The target is a PAS domain-containing protein from Rhodospirillales, possibly just one domain of it: MFDVKQSASAFRDTIKSQPLARLYDYWVSKSRGGRLPSRAQIDPLDVPELLPIIFLVDVAWSRGEPDFRFRLVGSKITEIVGSDPTGRNFSSFYDDANLAPMTELYSRVARHGEPFVNNSSAPFSDKDFVKLARLLLPLSEDGEQVDMILGALVFENV

The starting binder is a nanobody (VHH): QVQLVESGGGLVQAGGSLRLSCAASGFTLSSAYTYWYRQAPGKEREWVAAISAGSGATRYADSVKGRFTISRDNAKNTVYLQMNSLKPEDTAVYYCNVLRVNLFPGMRLYWGQGTQVTVSA

Folding the sequences together gives this model.
Amino acid sequence: MFDVKQSASAFRDTIKSQPLARLYDYWVSKSRGGRLPSRAQIDPLDVPELLPIIFLVDVAWSRGEPDFRFRLVGSKITEIVGSDPTGRNFSSFYDDANLAPMTELYSRVARHGEPFVNNSSAPFSDKDFVKLARLLLPLSEDGEQVDMILGALVFENV
Amino acid sequence: QVQLVESGGGLVQAGGSLRLSCAASGFTLSSAYTYWYRQAPGKEREWVAAISAGSGATRYADSVKGRFTISRDNAKNTVYLQMNSLKPEDTAVYYCNVLRVNLFPGMRLYWGQGTQVTVSA
């Protein structure tokens, strides 16, 4: 399991986007004893300027396999995407081309309990003229199994 | 079913005051987080103030701290933004935004239509 406090500065240096860095620093600030923060420690009042770009994904485990469902999707994200995926699982939201890559990415975060960042030049953009930066931050109620992922997306002009 | 209606905007001289209202129907504001955002022409929407569910704890952006006050009247199911010592740079469309956290299967964000505030020199 990723030690939030002891590994924070190395990962932090890889984050190029200021809004993502702000959310990362907030997530680190909620860790206790180097353990992953829980959802209950995340207060929507603490980062109100970021709410439009934030999303939450529930992680449900069955026989060692994670399943992902959108719990909250910020308004900037729904504006760009053109729909609101809140309440839908990945299999009902993503088309066949995107389901496996997204499931693999989120599964890696959930299994390892480690943050992930893709800065704006990511090769996984699905549009030639739109770039995005993505931050995924694992949450755990018990400090052991990831049960939610706190994320943010920043969209850049290309 | 769920609606947020902002009101109270208008034209005011610099140094003046306005009180914005965000009235909700279809749910109870005391169980939700309420935010005020604003958007000036050609600018990105920016956060201004917030009030928590339950306790009514408040937060303010640095640019409005000490001049703006957010409050909630549970009996009227309305959140207010009292804006004092207004400056021309406060000119914007102000939006009420509500985060409901106790919904199955997820949480929901709701936006009002916006109300125009114009502060003349």

The site on the target includes helical residues R39, A40, P44, L45, D46, P48, E49, L51, P52, S75 and K76, strand residues L56 and R71 to V73, and loop residues D43, G74, T86 and G87. Numbering runs sequentially along each chain rather than by an antibody scheme. Below, residues belong to the binder unless marked as the target's, and the parent is the best design so far. All structures and binding effects are model predictions, and experiments might show otherwise.

Problem: What do Y33→Q in CDR1 and G106→P in CDR3 do together?

Solution: The mutant is a better predicted binder and becomes the parent. Q33 keeps the hydrogen bond to target D43 and the contact with L45, but leaves target P44. Y35 shifts its backbone hydrogen bond from target P44 to L45, and framework R45 gains a salt bridge to target E79. P106 only grazes the target, though it may stiffen the loop. Neither mutation can be credited alone.

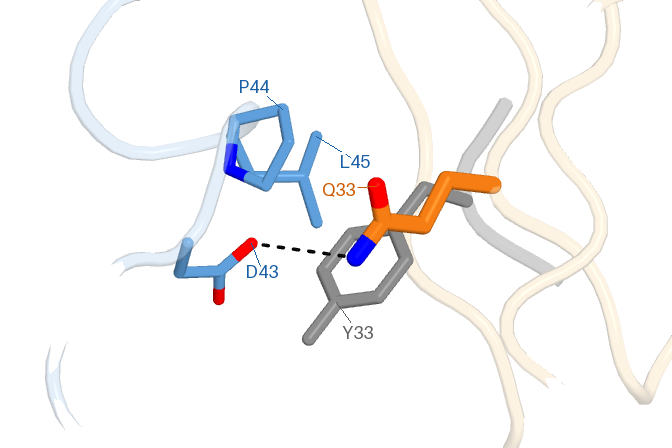
Y33→Q beside target D43, P44 and L45, with the old side chain gray, the new one orange and target residues blue. Throughout, dashed lines are the polar contacts of just the one model drawn; some don't hold up in repeat predictions, and the text doesn't count them.

Problem: How does R59→L in CDR2 fare?

Solution: Computed binding goes down sharply. R59 forms a salt bridge with target D46 and hydrogen-bonds to the backbone of target L45. Leucine can do neither, and the nanobody adopts another pose, with L59 against target F124, D126 and F129. The arginine probably helps fix the orientation.

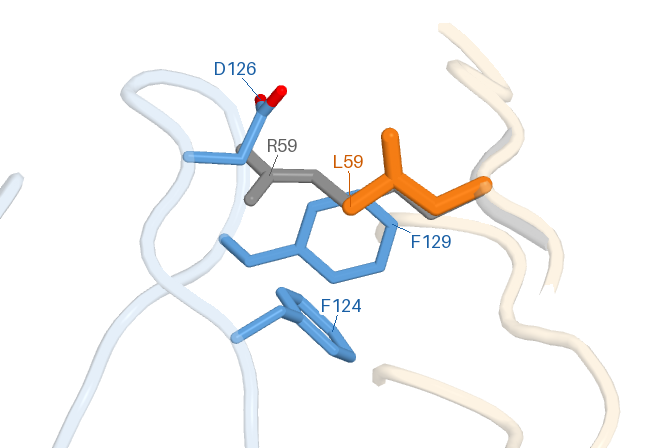
R59→L near target F124, D126 and F129, with the old binder laid onto the new pose.

Problem: What follows from A50→I and S52→W in CDR2, with L99→M in CDR3?

Solution: The trio is predicted to weaken binding greatly, and no reliable pose emerges. In the parent, A50 and S52 just brush target L45, while L99 rests on target P44 and L72. Crowding near target L45 is a possible cause.

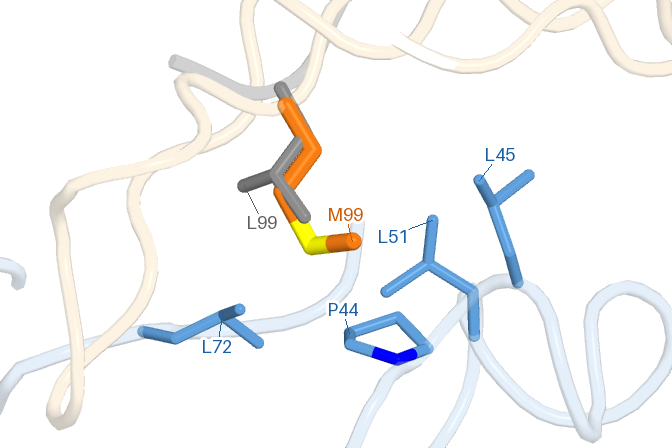
L99→M laid onto the parent's pose, with target P44, L45, L51 and L72.

Problem: And A50→Y and R59→K in CDR2, with R108→G in CDR3?

Solution: This is a far poorer predicted binder, with no dependable placement. Lysine keeps the charge facing target D46 but offers fewer hydrogen bonds than arginine. Glycine cannot form R108's salt bridge to target D84, and tyrosine adds bulk beside target L45. Any of these could contribute.

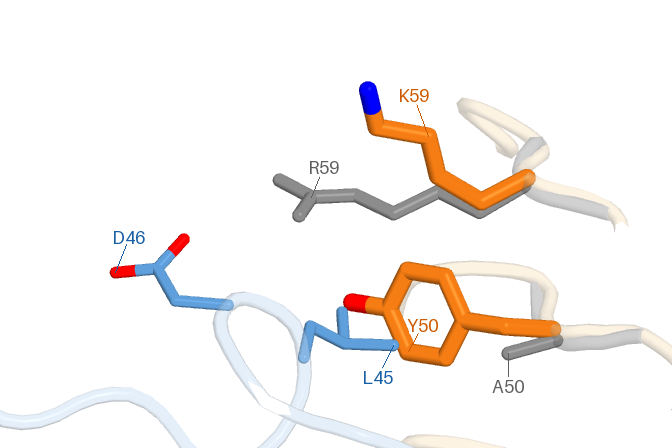
R59→K and A50→Y laid onto the parent's pose, with target L45 and D46.

Problem: What is the effect of P105→G in CDR3?

Solution: Computed binding goes up, and this mutant is the new parent. P105 has no lasting contact, whereas the backbones of G105 and N102 now hydrogen-bond to target R71. L109 also settles against target L51. Removing the rigid proline ring probably lets the loop fit better.

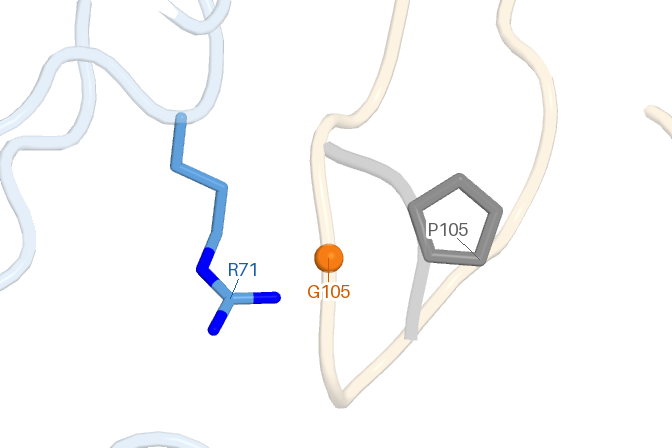
P105→G with target R71.

Problem: How do F104→K, R108→Y and L109→Q, all in CDR3, compare with the parent?

Solution: They are predicted to strengthen binding, and all three carry forward. Q109 trades packing on target L51 and G74 for a hydrogen bond to the backbone of target V73. Y108 still lies on target T86, without arginine's hydrogen bond there or its salt bridge to target D84. Position 104 hardly reaches target R71 either way. Framework E44 gains a salt bridge to target K76, while Y37 and N102 each lose a hydrogen bond. Each mutation's share is unknown.

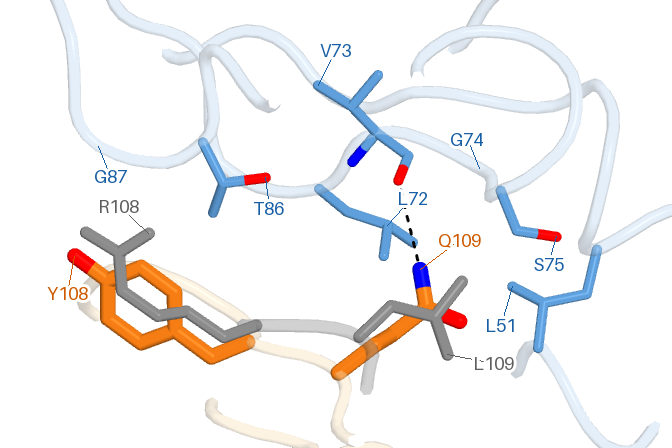
L109→Q and R108→Y with target L51, L72 to S75, T86 and G87.

Problem: What happens with N102→D, P106→W and M107→W in CDR3?

Solution: Computed binding falls a long way. M107 nestles against target R39, R71 and L72 and pairs its backbone with that of target R71. W107 loses this pairing, touching target P44, L56 and L72. W106 moves from target G87 to R71, D102 loses the hydrogen bond to target R39, and L103 loses its bond to target R71. The two large rings may pry the loop off the strand.

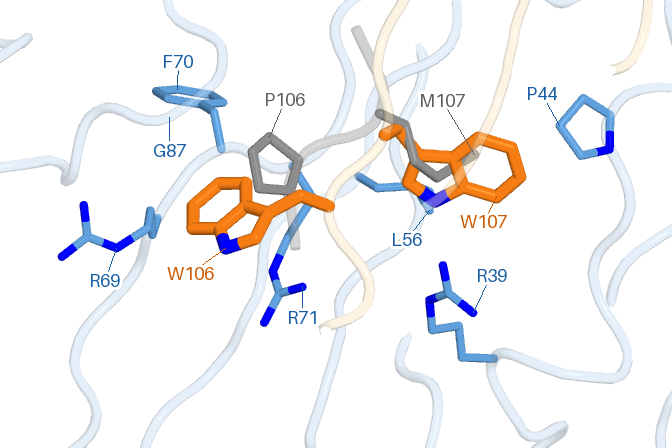
M107→W and P106→W with target R39, P44, L56, R69 to R71 and G87.

Problem: What about Q33→F in CDR1 with M107→A in CDR3?

Solution: The pair makes a much poorer predicted binder. F33 lies on target P44 and L45 but cannot hydrogen-bond to target D43. A107 retains the backbone pairing and touches target L72, yet lacks methionine's reach to target R39 and R71. Either loss could matter.

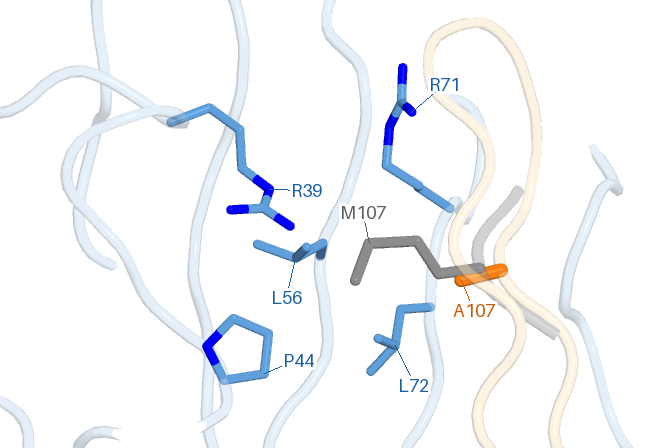
M107→A with target R39, P44, L56, R71 and L72.

Problem: How does S52→V in CDR2 turn out?

Solution: It is predicted to weaken binding substantially. Valine presses on target L45, which serine only skims, and R59 exchanges its packing on that leucine for a hydrogen bond to its backbone. These shifts do not clearly explain so large a drop, though space may be tight.

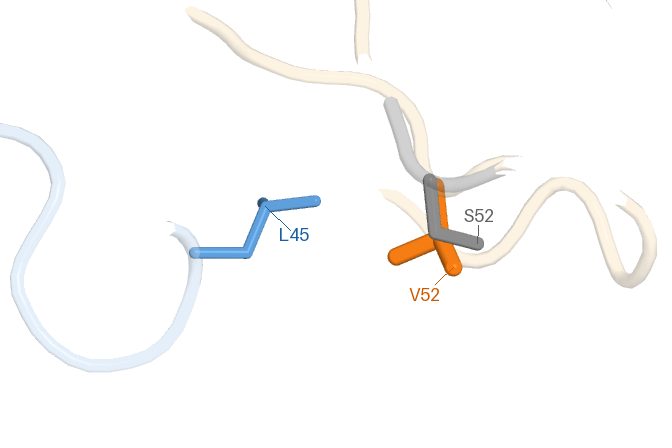
S52→V with target L45.

Problem: What comes of Y35→T in CDR1, with S52→D and R59→Q in CDR2?

Solution: Computed binding goes down steeply. Y35 covers target L45, P48 and L51 and hydrogen-bonds to the backbone of target L45, whereas threonine scarcely reaches. D52 puts a negative charge near target D43, and Q59 lacks the salt bridge to target D46. All three look unfavorable.

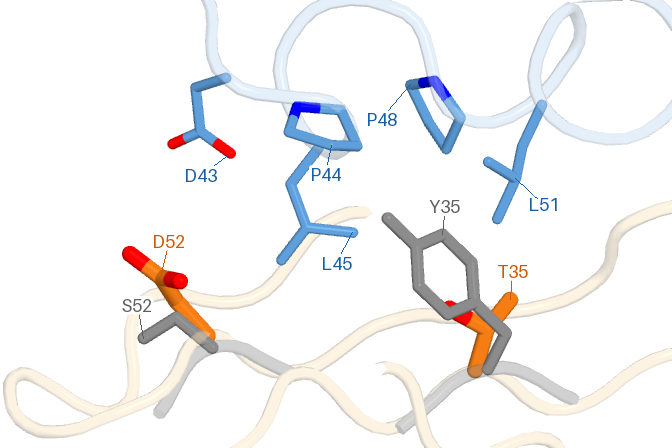
Y35→T and S52→D with target D43, P44, L45, P48 and L51.

Problem: What do N102→Q and Y108→M do in CDR3?

Solution: Predicted binding is about the same, so the parent stays. Q102 loses the backbone hydrogen bond to target R39, and M108 sits on target T86 as tyrosine does. That contact apparently needs no aromatic ring.

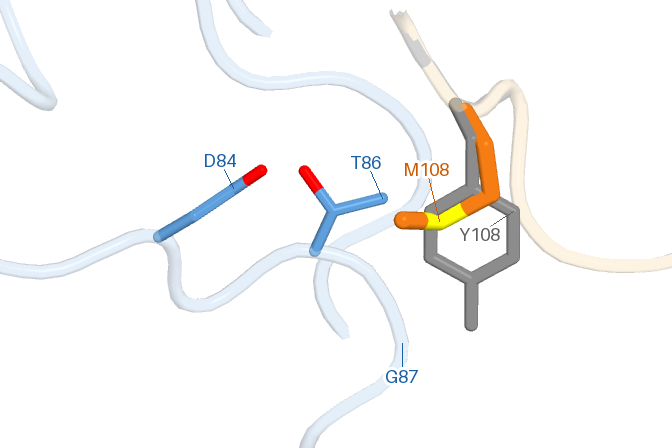
Y108→M with target D84, T86 and G87.

Problem: How does Q33→Y in CDR1 combine with Q109→E in CDR3?

Solution: The mutant is a far poorer predicted binder. Y33 keeps the hydrogen bond to target D43 and regains target P44. E109 bonds to the backbone of target S75 instead of V73, and N102 lets go of target R39. Unlike glutamine, glutamate cannot donate a side-chain hydrogen bond, which may matter, but the two mutations are not separated.

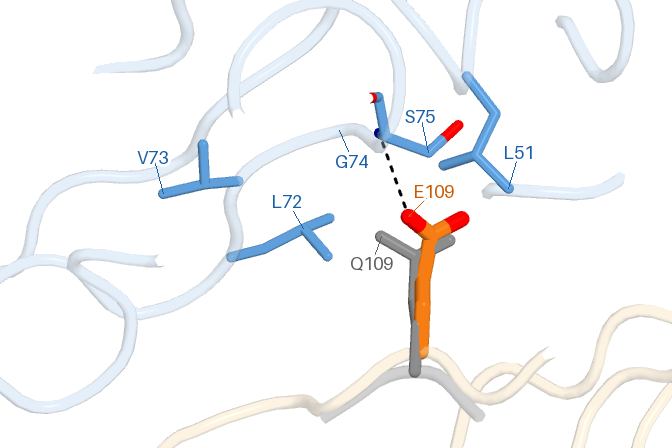
Q109→E with target L51 and L72 to S75.

Problem: What is the result of G105→T and Y108→F in CDR3?

Solution: Computed binding is essentially unchanged, and the parent is kept. T105, like glycine, only grazes target R71, and F108 maintains the contact with target T86. The tyrosine hydroxyl seems dispensable.

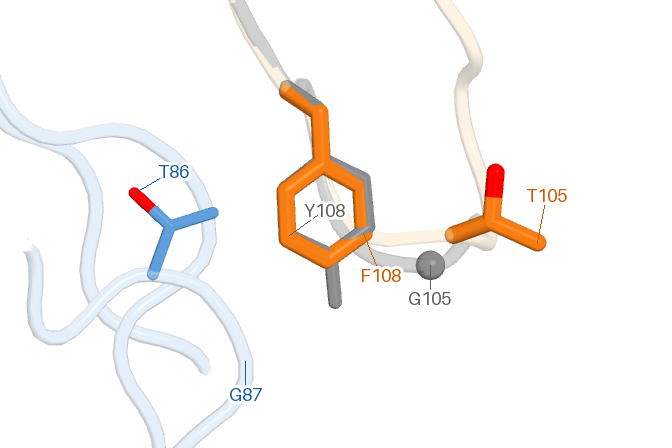
Y108→F and G105→T with target T86 and G87.

Problem: What does A50→L do in CDR2?

Solution: It is predicted to weaken binding. Leucine gains packing on target L45 and P48, and Y37 and R59 gain hydrogen bonds to the target backbone. However, W47 loses contact with target E49, and R59 no longer packs on target L45. The larger side chain may displace its neighbors.

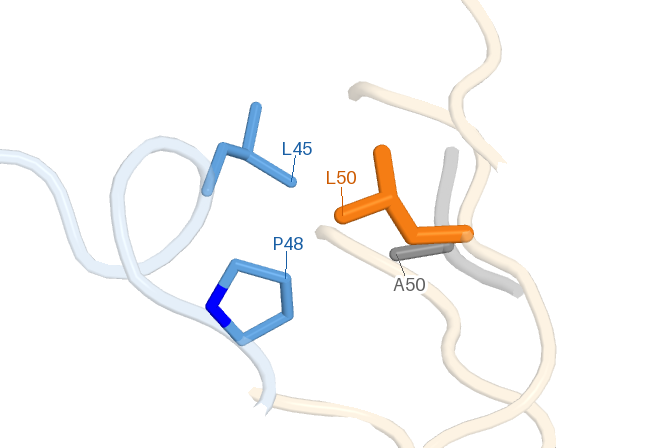
A50→L with target L45 and P48.

Problem: How do L103→Y and G105→R in CDR3 fare?

Solution: The mutant is a comparable predicted binder and does not replace the parent. Y103 reproduces leucine's packing on target R39 and A40 and its backbone hydrogen bond to target R71. R105 also bonds to target R71 through its backbone, an interaction that needs no particular side chain.

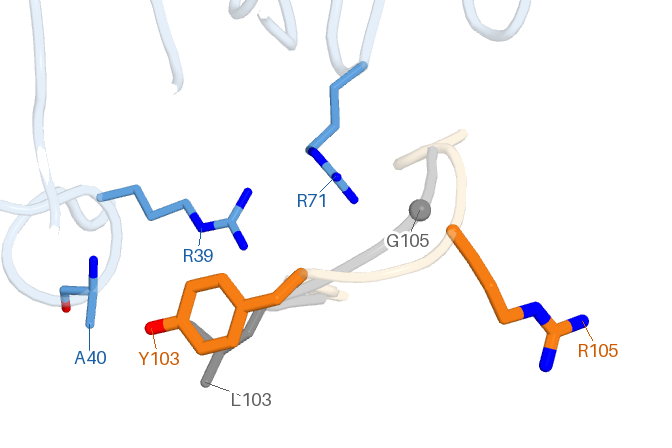
L103→Y and G105→R with target R39, A40 and R71.

Problem: And G105→E in CDR3?

Solution: Computed binding holds about level, so the parent remains. Glutamate makes only glancing contact with target R71 and forms no salt bridge. With threonine, arginine and glutamate all tolerated, the earlier gain here probably reflects the removal of proline.

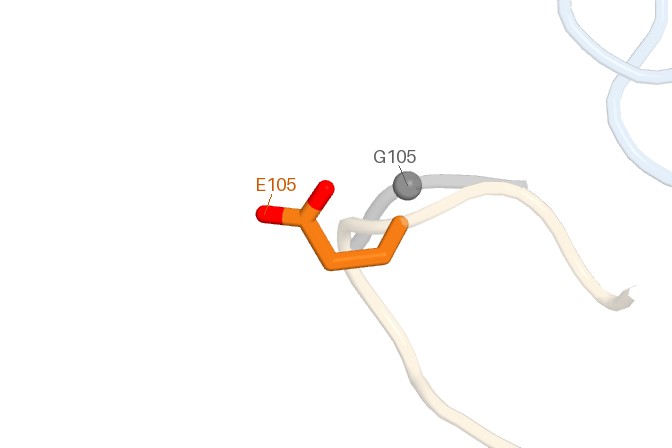
G105→E, with no target residue close enough to be drawn.

Problem: What follows from Y35→W in CDR1, with S52→W and R59→S in CDR2?

Solution: Computed binding drops heavily, and the pose is uncertain. Serine cannot supply the salt bridge to target D46, and two tryptophans may overfill the space around target L45.

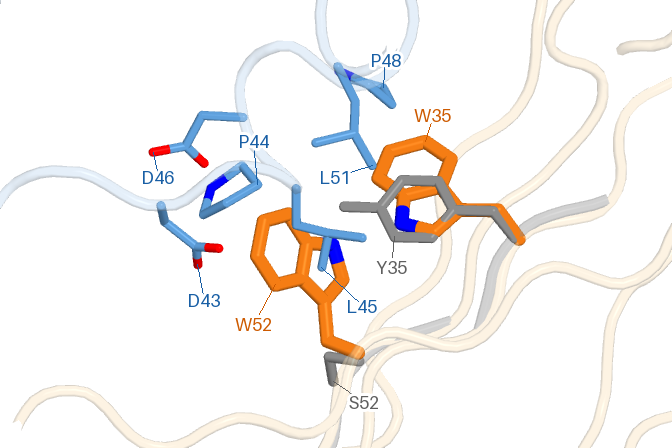
Y35→W and S52→W laid onto the parent's pose, with target D43 to D46, P48 and L51.

Problem: What about Y35→W in CDR1 with A50→F in CDR2?

Solution: This is a much poorer predicted binder with no trustworthy pose, even though R59 is intact. Tryptophan lacks the hydroxyl with which Y35 bonds to the backbone of target L45, and phenylalanine may crowd the same spot.

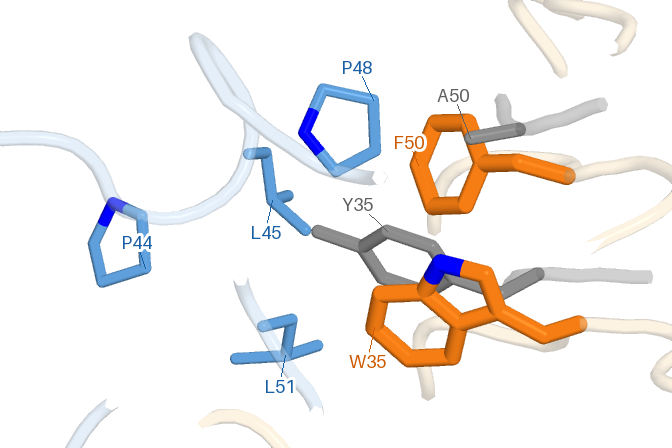
Y35→W and A50→F with target P44, L45, P48 and L51.

The best design overall carries Y33→Q, F104→K, P105→G, G106→P, R108→Y and L109→Q. It is a far better predicted binder than the start, and its interface is modelled with confidence: QVQLVESGGGLVQAGGSLRLSCAASGFTLSSAQTYWYRQAPGKEREWVAAISAGSGATRYADSVKGRFTISRDNAKNTVYLQMNSLKPEDTAVYYCNVLRVNLKGPMYQYWGQGTQVTVSA

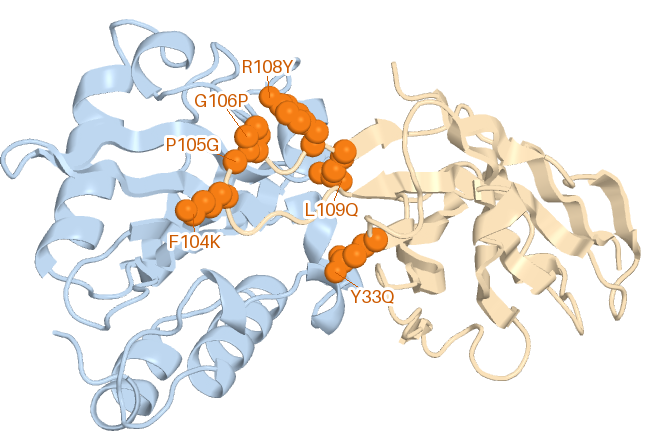
The final complex, with the target pale blue, the binder pale orange and side chains that differ from the start as orange spheres.

Around target D43 to P52, the predictions favor glutamine at 33 to hydrogen-bond with target D43, tyrosine at 35 to cover target L45, P48 and L51, and arginine at 59 to pair with target D46. Small A50 and S52 suit the space beside target L45. Framework Y37, E44, W47 and W111 and CDR3's L99 add contacts, though none is tested alone.

Along the target strand, they favor a flexible, nonpolar methionine at 107 with its backbone paired to target R71, and a neutral glutamine at 109 bonded to target V73, although both preferences come from combined mutations. Position 103 accepts leucine or tyrosine against target R39 and A40, and 108 accepts tyrosine, phenylalanine or methionine against target T86. Position 105 tolerates varied side chains.

The predictions argue against proline at 105, larger residues at 50 or 52, replacing Y35 or R59, negative charge near target D43, and paired tryptophans at 106 and 107.